# Editing an antibody against a Nudix hydrolase domain

The target is a Nudix hydrolase domain-containing protein from Lachnoclostridium phytofermentans.

Target sequence, possibly one domain of the protein: MEKYKIVVKGLVKNEGKYAIVQRWYDDRIQDPYRWGFVDGQIEFGESPDKAVVRLIREQLGIDSVMDRVLYTWTYMVGDTFYIGICYECFALQTETILSEDLQKMMWVVPKQFAKHIDNEDIIHDLRMVMEF

Starting antibody Fv, with heavy and light chains each numbered sequentially: VH: DVQLQESGPSLVKPSQTLSLTCSVTGDSITSKDYSWIRKFPGNRLEYMGYVGYNGNTNYNPSLKSRISITRDTSKNQYYLDLNSVTTEDTATYYCANYHYEYWGQGTLVTVSA VL: DIVLTQSPATLSVTPGNSVSLSCRASQSIELHLHWYQQKSHESPRLLIKFALLRQSGIPSRFSGSGSGTDFTLSINSVETEDFGMYFCQQRFGGPWTFGGGTKLEIK

This is the structural model for those sequences.
Amino acid sequence: MEKYKIVVKGLVKNEGKYAIVQRWYDDRIQDPYRWGFVDGQIEFGESPDKAVVRLIREQLGIDSVMDRVLYTWTYMVGDTFYIGICYECFALQTETILSEDLQKMMWVVPKQFAKHIDNEDIIHDLRMVMEF
Amino acid sequence: DVQLQESGPSLVKPSQTLSLTCSVTGDSITSKDYSWIRKFPGNRLEYMGYVGYNGNTNYNPSLKSRISITRDTSKNQYYLDLNSVTTEDTATYYCANYHYEYWGQGTLVTVSA
Amino acid sequence: DIVLTQSPATLSVTPGNSVSLSCRASQSIELHLHWYQQKSHESPRLLIKFALLRQSGIPSRFSGSGSGTDFTLSINSVETEDFGMYFCQQRFGGPWTFGGGTKLEIK
């Protein structure tokens, strides 16, 4: 039986800056406390564009508006095929309340993405859709 | 300081192709989306279409069989081609970035025999 | 297509007074409504995005409100440079469409 999951990622923009988050993470010698973007799975029956707004509210405590799809990607985990959709969103507030699974967040310009985000796949995909 | 400027003929005969250029200065178009919009006599604005960073296009269905939007990143330019024009295509044509934060000055194109 | 109906078609105001311009959508467009100003012989200028967010460089006397189907652009204490055309635009569903405009003119 084929198994599919949908994940969404939200690049939340305010005044030319994007929210990046550092997740709670077990210590590893090489890569503690990785930086990335708000993401998560959609709920059953949920539109992905609504899901990204919900996840931004859940993780950052802010309302937002989905603007557009930036890119899609796919990957496998075991026998489950994941389809990812990355959205650009506009923040309606800038004061955040982080969910318990987040350690920190920052508002950064795209020029700063590669300094903080060490996931080469994320950086590669973003460079296809924006300059930095 | 991003600036957009439309250029092309101001007069086109019916049945010909209307071809316009949007020149972008102050920013690279490589990872950006740009749009064409027109304003008819009588102050009616119409979204025509855009071309995305990856070459994908979105066209107003009313124009889909006649419109082509392309780009040349080496010249930092966007292009509009509208085939088989009629007098109904007389309008002021604008280029703009995706969020319409920057607009060109507009160019009036008259379609007349 | 999603139809945007702007009212009134023309609005006459004495500088210093406040006005409200209406835009109504034929179906819910959530917050995907944008406002533009166009003065004679000029290109459109983005004023408000996503119904609520003032664009950088736009004076604070401009504000937007509403969601769903009913939207308002408010101008507090109209100044002489504010006269011209105002258009709303939706980006909720394709094709993107504009309202017919409201002309703001001196009384």
């Amino acid at each position: 039986m084929e198994k599919y999951k949908i994940v969404v990622k939200g690049l939340v923009k305010n005044e030319g800056k994007y929210a990046i988050v550092q997740r709670w993470y077990d210590d590893r010698i090489q890569d503690p406390y990785r930086w990335g973007f708000v993401d998560g799975q959609i709920e059953f029956g949920e539109s992905p564009d609504k899901a990204v707004v919900r996840l931004i509210r859940e993780q950052l405590g802010i309302d937002s508006v989905m603007d557009r799809v930036l890119y899609t990607w796919t990957y496998m985990v075991g026998d489950t095929f994941y389809i990812g959709i990355c959205y650009e969103c506009f923040a309606l507030q800038t004061e955040t309340i982080l969910s318990e699974d987040l350690q920190k967040m920052m508002w950064v310009v795209p020029k700063q993405f590669a300094k903080h985000i060490d996931n080469e796949d994320i950086i590669h995909d973003l460079r296809m859709v924006m300059e930095f | 300081d991003v600036q957009l400027q439309e250029s092309g003929p101001s007069l086109v005969k019916p049945s010909q192709t209307l071809s316009l250029t949007c020149s972008v200065t102050g920013d690279s178009i490589t990872s950006k989306d740009y749009s064409w919009i027109r304003k008819f006599p009588g102050n009616r604005l119409e979204y025509m279409g855009y071309v995305g960073y990856n070459g994908n296009t979105n066209y107003n269905p009313s124009l889909k069989s006649r419109i082509s939007i392309t780009r040349d990143t080496s010249k930092n330019q966007y292009y509009l081609d509208l085939n088989s024009v009629t007098t109904e295509d007389t309008a002021t044509y604008y280029c703009a970035n995706y969020h319409y934060e920057y607009w060109g000055q507009g160019t009036l194109v008259t379609v007349s025999a | 297509d999603i139809v945007l109906t702007q009212s009134p078609a023309t609005l006459s105001v004495t500088p210093g007074n406040s006005v409200s311009l209406s835009c109504r959508a034929s179906q819910s467009i959530e917050l995907h409504l944008h406002w533009y100003q166009q003065k004679s012989h000029e290109s459109p200028r983005l004023l408000i995005k996503f119904a609520l967010l003032r664009q950088s460089g736009i004076p604070s006397r401009f504000s937007g409100s509403g969601s769903g189907t009913d939207f308002t652009l408010s101008i507090n204490s109209v100044e002489t440079e504010d006269f011209g055309m105002y258009f709303c635009q939706q980006r909720f569903g394709g094709p993107w469409t504009f309202g017919g405009g409201t002309k703001l003119e001196i009384k």

All structures and binding effects here are computed predictions, not measurements.

## 1. Light p.Phe50Leu

Problem: The starting antibody is the current lead. Light p.Phe50Leu replaces a CDR-L2 ring that rests against target Val65, Asp67 and Phe90. True or false: this design and the current lead are predicted to bind about equally?

Solution: False; the design is predicted to bind far worse. No reliable binding pose emerges, so the leucine's contacts are unknown. Leucine is still hydrophobic, but probably cannot replace the broad, flat face of the ring.

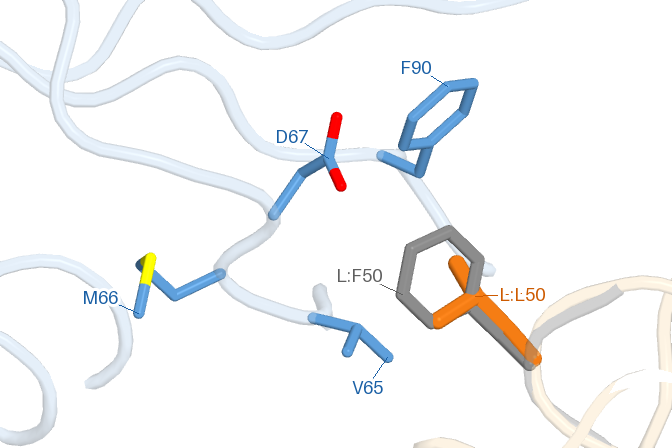
Light p.Phe50Leu laid onto the earlier pose, with the old side chain gray, the new one orange and target Val65, Met66, Asp67 and Phe90 blue. Throughout, dashed lines are the polar contacts of just the one model drawn; a bond that most other predictions lack is treated as absent in the text.

## 2. Heavy p.Ser28Arg

Problem: Heavy Ser28, in CDR-H1, only grazes target Glu131. With heavy p.Ser28Arg, is predicted binding tightened or loosened?

Solution: Seemingly neither, and the edit is not kept. The arginine forms a salt bridge with target Glu131, but heavy Ser31 loses its packing against target Met130, as does heavy His99 against target Phe90. The gain and the losses may cancel.

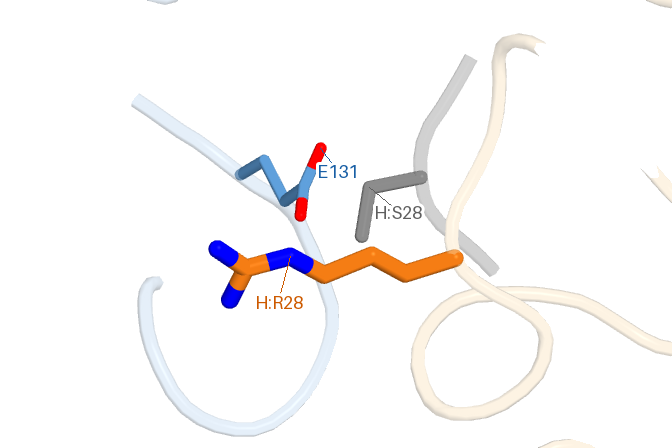
Heavy p.Ser28Arg beside target Glu131.

## 3. Light p.Leu31Thr

Problem: Light Leu31, in CDR-L1, sits against target Val65. Does light p.Leu31Thr make the modelled association less stable?

Solution: Yes, it is predicted to become far less stable, so leucine stays. The antibody can no longer be placed on the target with confidence. Threonine is shorter and partly polar, and may offer the valine too little hydrophobic surface.

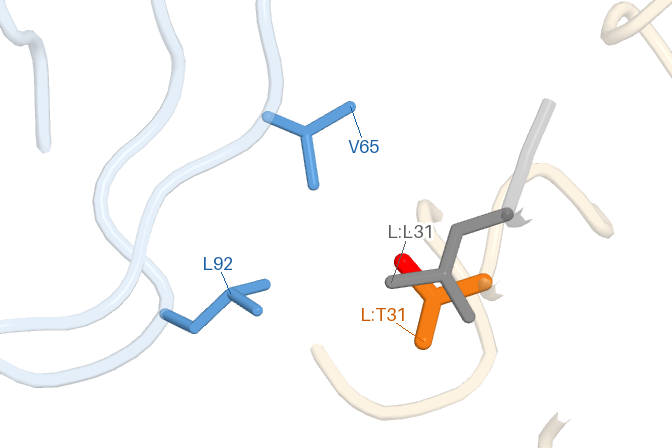
Light p.Leu31Thr with target Val65 and Leu92.

## 4. Light p.Phe50Tyr

Problem: Light p.Phe50Tyr adds a hydroxyl to the CDR-L2 ring that meets target Val65, Asp67 and Phe90. If this edit were made, would predicted binding suffer?

Solution: Yes, it is expected to suffer severely, and the current lead stands. There is no dependable pose to inspect. An aromatic ring alone is evidently not enough: the hydroxyl may crowd the site or be buried without a hydrogen-bond partner.

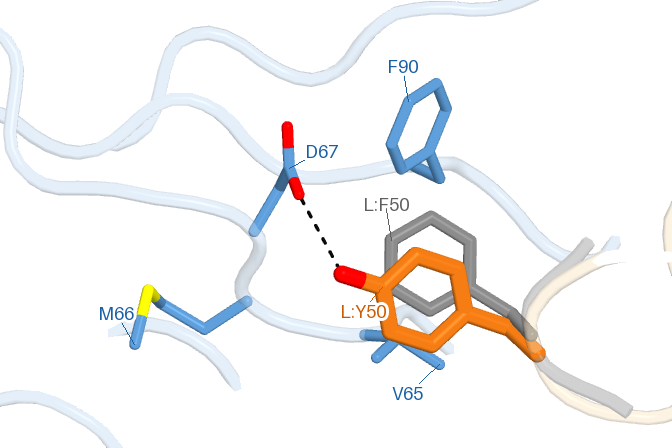
Light p.Phe50Tyr with target Val65, Met66, Asp67 and Phe90.

## 5. Light p.Leu31Gly

Problem: Light p.Leu31Gly removes the CDR-L1 side chain that leans on target Val65. Would this design be expected to outcompete the current lead for the target?

Solution: No, it is predicted to lose by a wide margin and is dropped. Its position on the target is uncertain. Glycine offers the valine no side chain and may also loosen the loop. As with threonine, lost hydrophobic bulk is a likely cause.

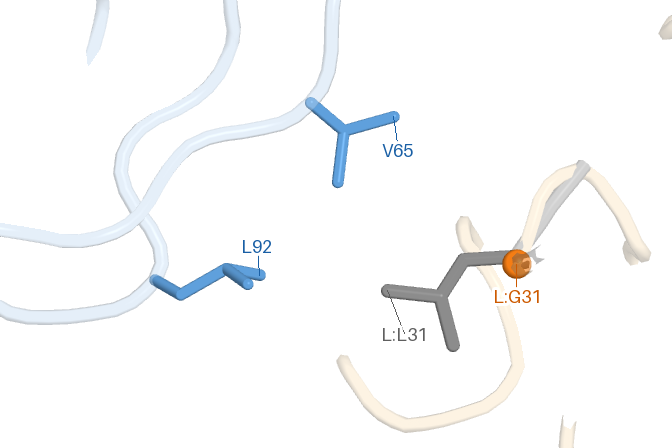
Light p.Leu31Gly laid onto the earlier pose, with target Val65 and Leu92.

## 6. Light p.His32Leu

Problem: Light His32, in CDR-L1, makes only glancing contact with target Val65 and Met66. True or false: the light p.His32Leu design and the current lead are predicted to bind about equally?

Solution: False; computed binding is far worse, and histidine is retained. No trustworthy pose is found, and the faint original contacts do not explain so large an effect. The histidine's shape or polarity might support the neighbouring binding loops.

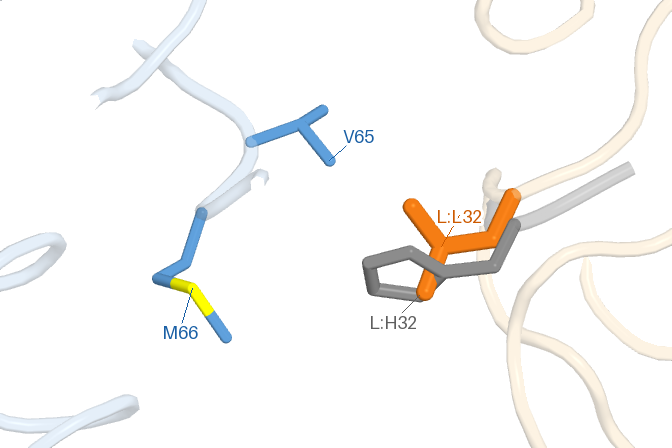
Light p.His32Leu near target Val65 and Met66.

## 7. Light p.Phe50Asn

Problem: Light p.Phe50Asn puts a small polar amide in place of the ring lying against target Val65, Asp67 and Phe90. Is predicted binding tightened or loosened?

Solution: Greatly loosened, by the look of the prediction, so phenylalanine stays. The design has no convincing bound arrangement. Taken together, leucine, tyrosine and asparagine suggest that this site needs a flat, wholly nonpolar side chain of phenylalanine's size.

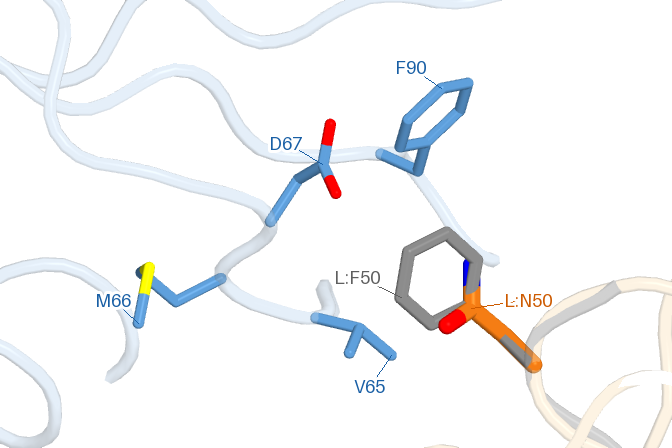
Light p.Phe50Asn laid onto the earlier pose, with target Val65, Met66, Asp67 and Phe90.

## 8. Heavy p.Ile29Ser

Problem: Heavy Ile29, in CDR-H1, has no consistent contact with the target. Does heavy p.Ile29Ser make the modelled association less stable?

Solution: No, it is predicted to become far more stable, and this design becomes the current lead. The serine nestles against target Pro110. Along the same loop, heavy Ser31 trades its packing against target Met130 for a hydrogen bond to target Arg68, and heavy Lys32 gains contact with target Glu131. Removing the bulky, branched isoleucine probably lets CDR-H1 settle differently, so much of the benefit may come through its neighbours.

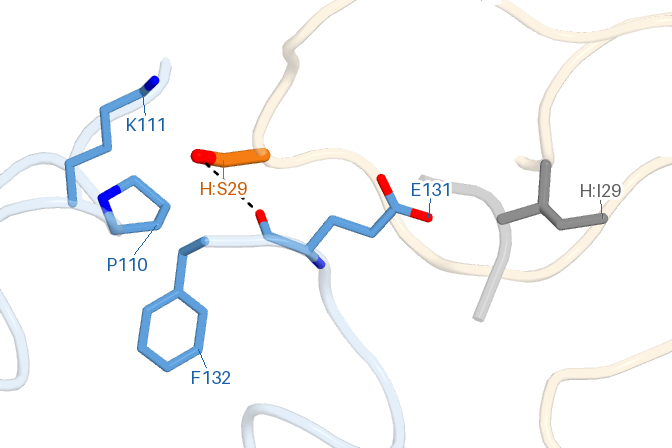
Heavy p.Ile29Ser, with the old binder laid onto the new pose, near target Pro110, Lys111, Glu131 and Phe132.

## 9. Heavy p.Tyr98Leu

Problem: In the current lead, now carrying heavy Ser29, heavy Tyr98 of CDR-H3 lies against target Arg68. If heavy p.Tyr98Leu were made, would predicted binding suffer?

Solution: Yes, it is expected to suffer, and the edit is set aside. Leucine still reaches target Arg68, but the hydrogen bond from heavy Ser31 to that arginine disappears. An aromatic face can attract arginine's flat, positively charged group, and leucine probably offers a poorer match.

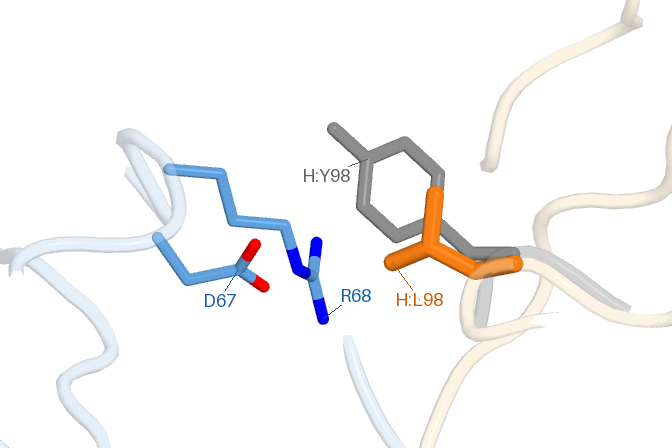
Heavy p.Tyr98Leu with target Asp67 and Arg68.

## 10. Light p.Leu31Phe

Problem: Light p.Leu31Phe puts a larger, aromatic side chain where the CDR-L1 leucine meets target Val65. Would this design be expected to outcompete the current lead?

Solution: No, the prediction suggests it would lose, so leucine is kept. Phenylalanine also rests against target Val65, and the contacts alone do not explain the decline. Alongside threonine and glycine, it points to a preference for a medium-sized aliphatic side chain, although those two edits were made on an earlier lead.

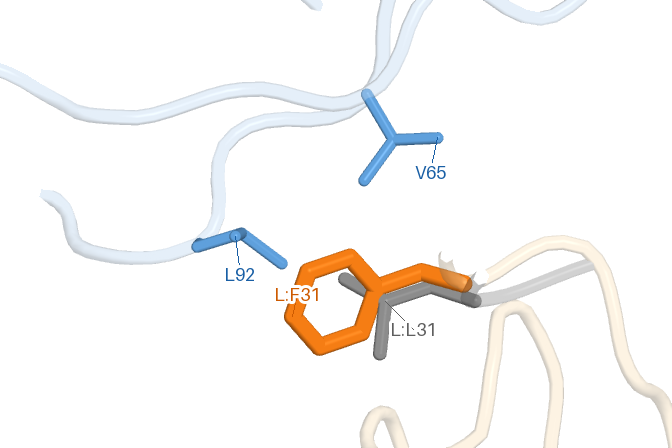
Light p.Leu31Phe with target Val65 and Leu92.

## 11. Heavy p.His99Tyr

Problem: Heavy His99, in CDR-H3, hydrogen-bonds to target Asp67 and sits against target Phe90. True or false: the heavy p.His99Tyr design and the current lead are predicted to bind about equally?

Solution: False; the design is predicted to bind worse and is not kept. Yet tyrosine hydrogen-bonds to target Asp67 and Glu88, and presses against both as well as target Phe90. These richer contacts do not account for the loss. Perhaps the larger ring strains the fit, or displaces water from the acidic groups at a cost its hydrogen bonds cannot repay.

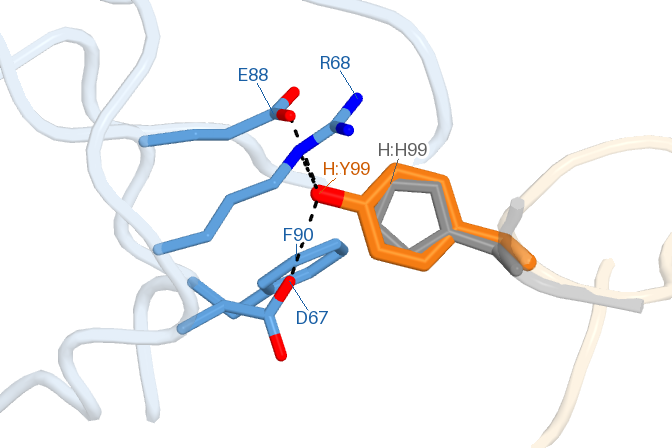
Heavy p.His99Tyr with target Asp67, Arg68, Glu88 and Phe90.

## 12. Heavy p.Tyr98Met

Problem: Heavy p.Tyr98Met swaps the CDR-H3 ring beside target Arg68 for a flexible, sulfur-containing chain. Is predicted binding tightened or loosened?

Solution: Loosened, by the look of the model, so tyrosine stays. Methionine maintains contact with target Arg68, and this time the hydrogen bond from heavy Ser31 survives. Losing that bond therefore cannot explain both replacements at this position. The missing tyrosine ring is the likelier shared cause.

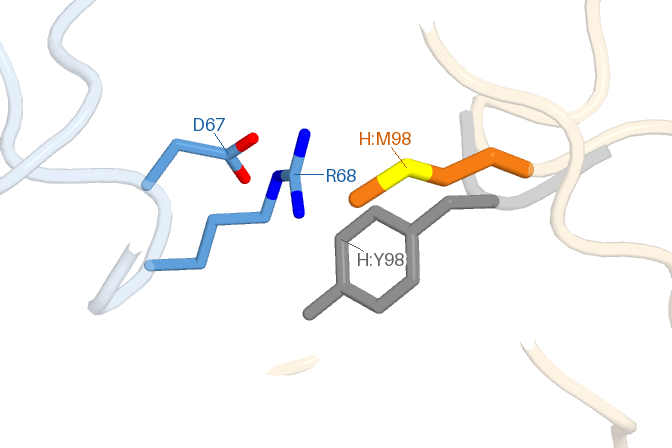
Heavy p.Tyr98Met with target Asp67 and Arg68.

## 13. Heavy p.Glu101Tyr

Problem: Heavy Glu101, in CDR-H3, just brushes target Lys13. Does heavy p.Glu101Tyr make the modelled association less stable?

Solution: Yes, it is predicted to become less stable, and the current lead stands. Tyrosine only skims target Lys13 and Phe90. Opposite charges attract even without a close salt bridge, so the edit may give up a useful pull on the lysine for very little packing.

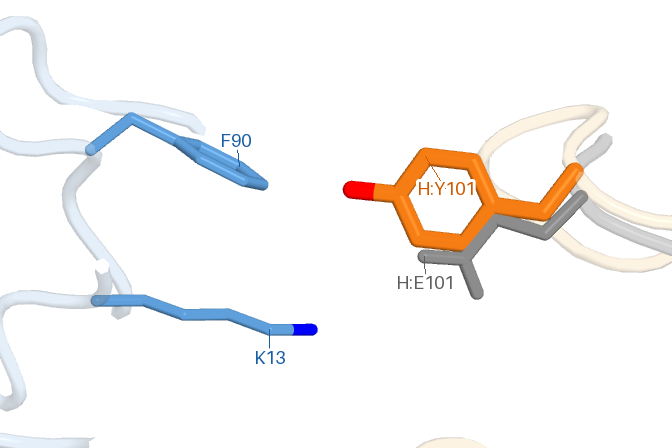
Heavy p.Glu101Tyr near target Lys13 and Phe90.

## 14. Heavy p.Ser29Asp

Problem: Heavy Ser29, in CDR-H1, rests against target Pro110. If heavy p.Ser29Asp were made, would predicted binding suffer?

Solution: No, it is expected to hold about steady, and serine is retained. Aspartate has no lasting contact with the target, while heavy Tyr53 gains packing against target Met130. That gain may compensate, or the proline contact may matter little. The result fits the idea that removing isoleucine counts for more than adding serine in particular.

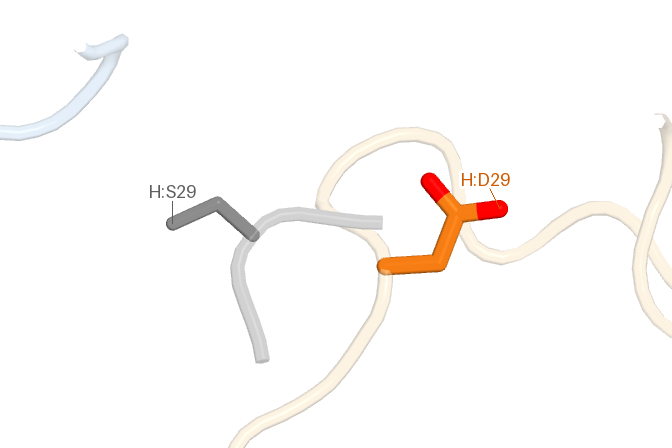
Heavy p.Ser29Asp, with the old binder laid onto the new pose and no target residue close enough to draw.

## 15. Heavy p.Gly52Lys

Problem: Heavy Gly52, in CDR-H2, makes no regular contact with the target, and heavy p.Gly52Lys adds a long, positively charged side chain there. Would this design be expected to outcompete the current lead?

Solution: Yes, the prediction suggests it would, and it becomes the current lead. The lysine only grazes target Val69 and Leu70, but heavy His99 gains a hydrogen bond to target Glu88. The benefit may be indirect, through a small shift in how the loops sit on the target. No contact points to a role for the added charge.

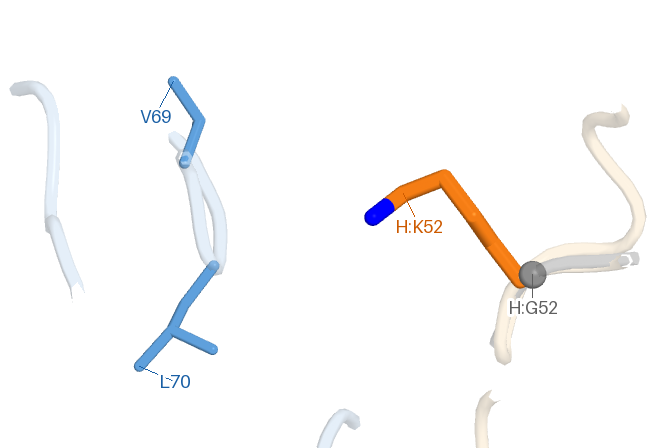
Heavy p.Gly52Lys near target Val69 and Leu70.

## What the predictions favor

The best design overall carries heavy p.Ile29Ser/p.Gly52Lys. It is predicted to bind far better than the starting antibody, and its interface is modelled with confidence.

Final sequence: VH: DVQLQESGPSLVKPSQTLSLTCSVTGDSSTSKDYSWIRKFPGNRLEYMGYVKYNGNTNYNPSLKSRISITRDTSKNQYYLDLNSVTTEDTATYYCANYHYEYWGQGTLVTVSA VL: DIVLTQSPATLSVTPGNSVSLSCRASQSIELHLHWYQQKSHESPRLLIKFALLRQSGIPSRFSGSGSGTDFTLSINSVETEDFGMYFCQQRFGGPWTFGGGTKLEIK

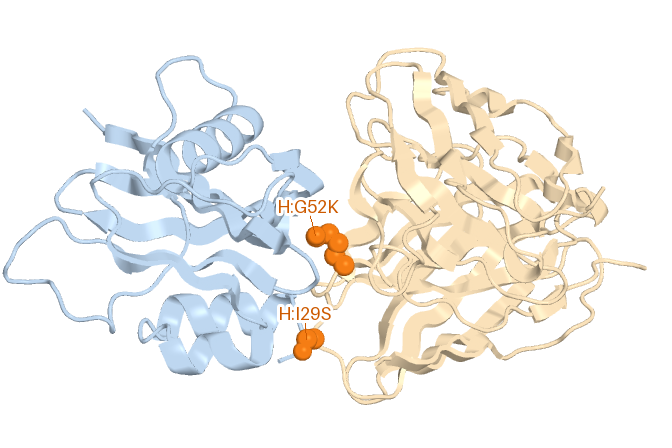
The whole final complex, with the target pale blue, the binder pale orange and the side chains that differ from the start as orange spheres.

On the target's strands around Val65, Asp67 and Phe90, the predictions favor closely fitted nonpolar packing. Light Phe50 appears central and tolerates none of leucine, tyrosine or asparagine. Light Leu31 and His32 are also favored over every replacement tried, although neither is among the main final contacts.

Around the target's charged Asp67, Arg68 and Glu88, the predictions favor an aromatic ring at heavy position 98 and a compact hydrogen-bonding histidine at heavy position 99. Target Arg68 also takes a salt bridge from heavy Asp33 and a hydrogen bond from heavy Ser31. Near target Lys13, acidic heavy Glu101 is preferred to tyrosine.

At heavy position 29, a small polar or acidic residue is favored over isoleucine, apparently helping CDR-H1 meet the end of the target chain. There heavy Thr30 makes a backbone hydrogen bond with target Glu131, while heavy Lys32 lies along target Met128 to Glu131 and hydrogen-bonds to the backbone of target Arg127 and Val129. At heavy position 52, lysine is favored over glycine.

Other modelled contacts remain untested by edits: heavy Tyr53 with target Met128 and Val129, light Lys49 with target Phe90, light Leu53 with target Leu92, and the salt bridge from light Glu30 to target Lys50.

Overall, the predictions favor preserving the light-chain patch and CDR-H3 while adjusting heavy-chain loop positions beside the existing contacts. They argue against resizing the nonpolar residues at target Val65, removing the ring at target Arg68, or enlarging heavy His99 merely to add contacts.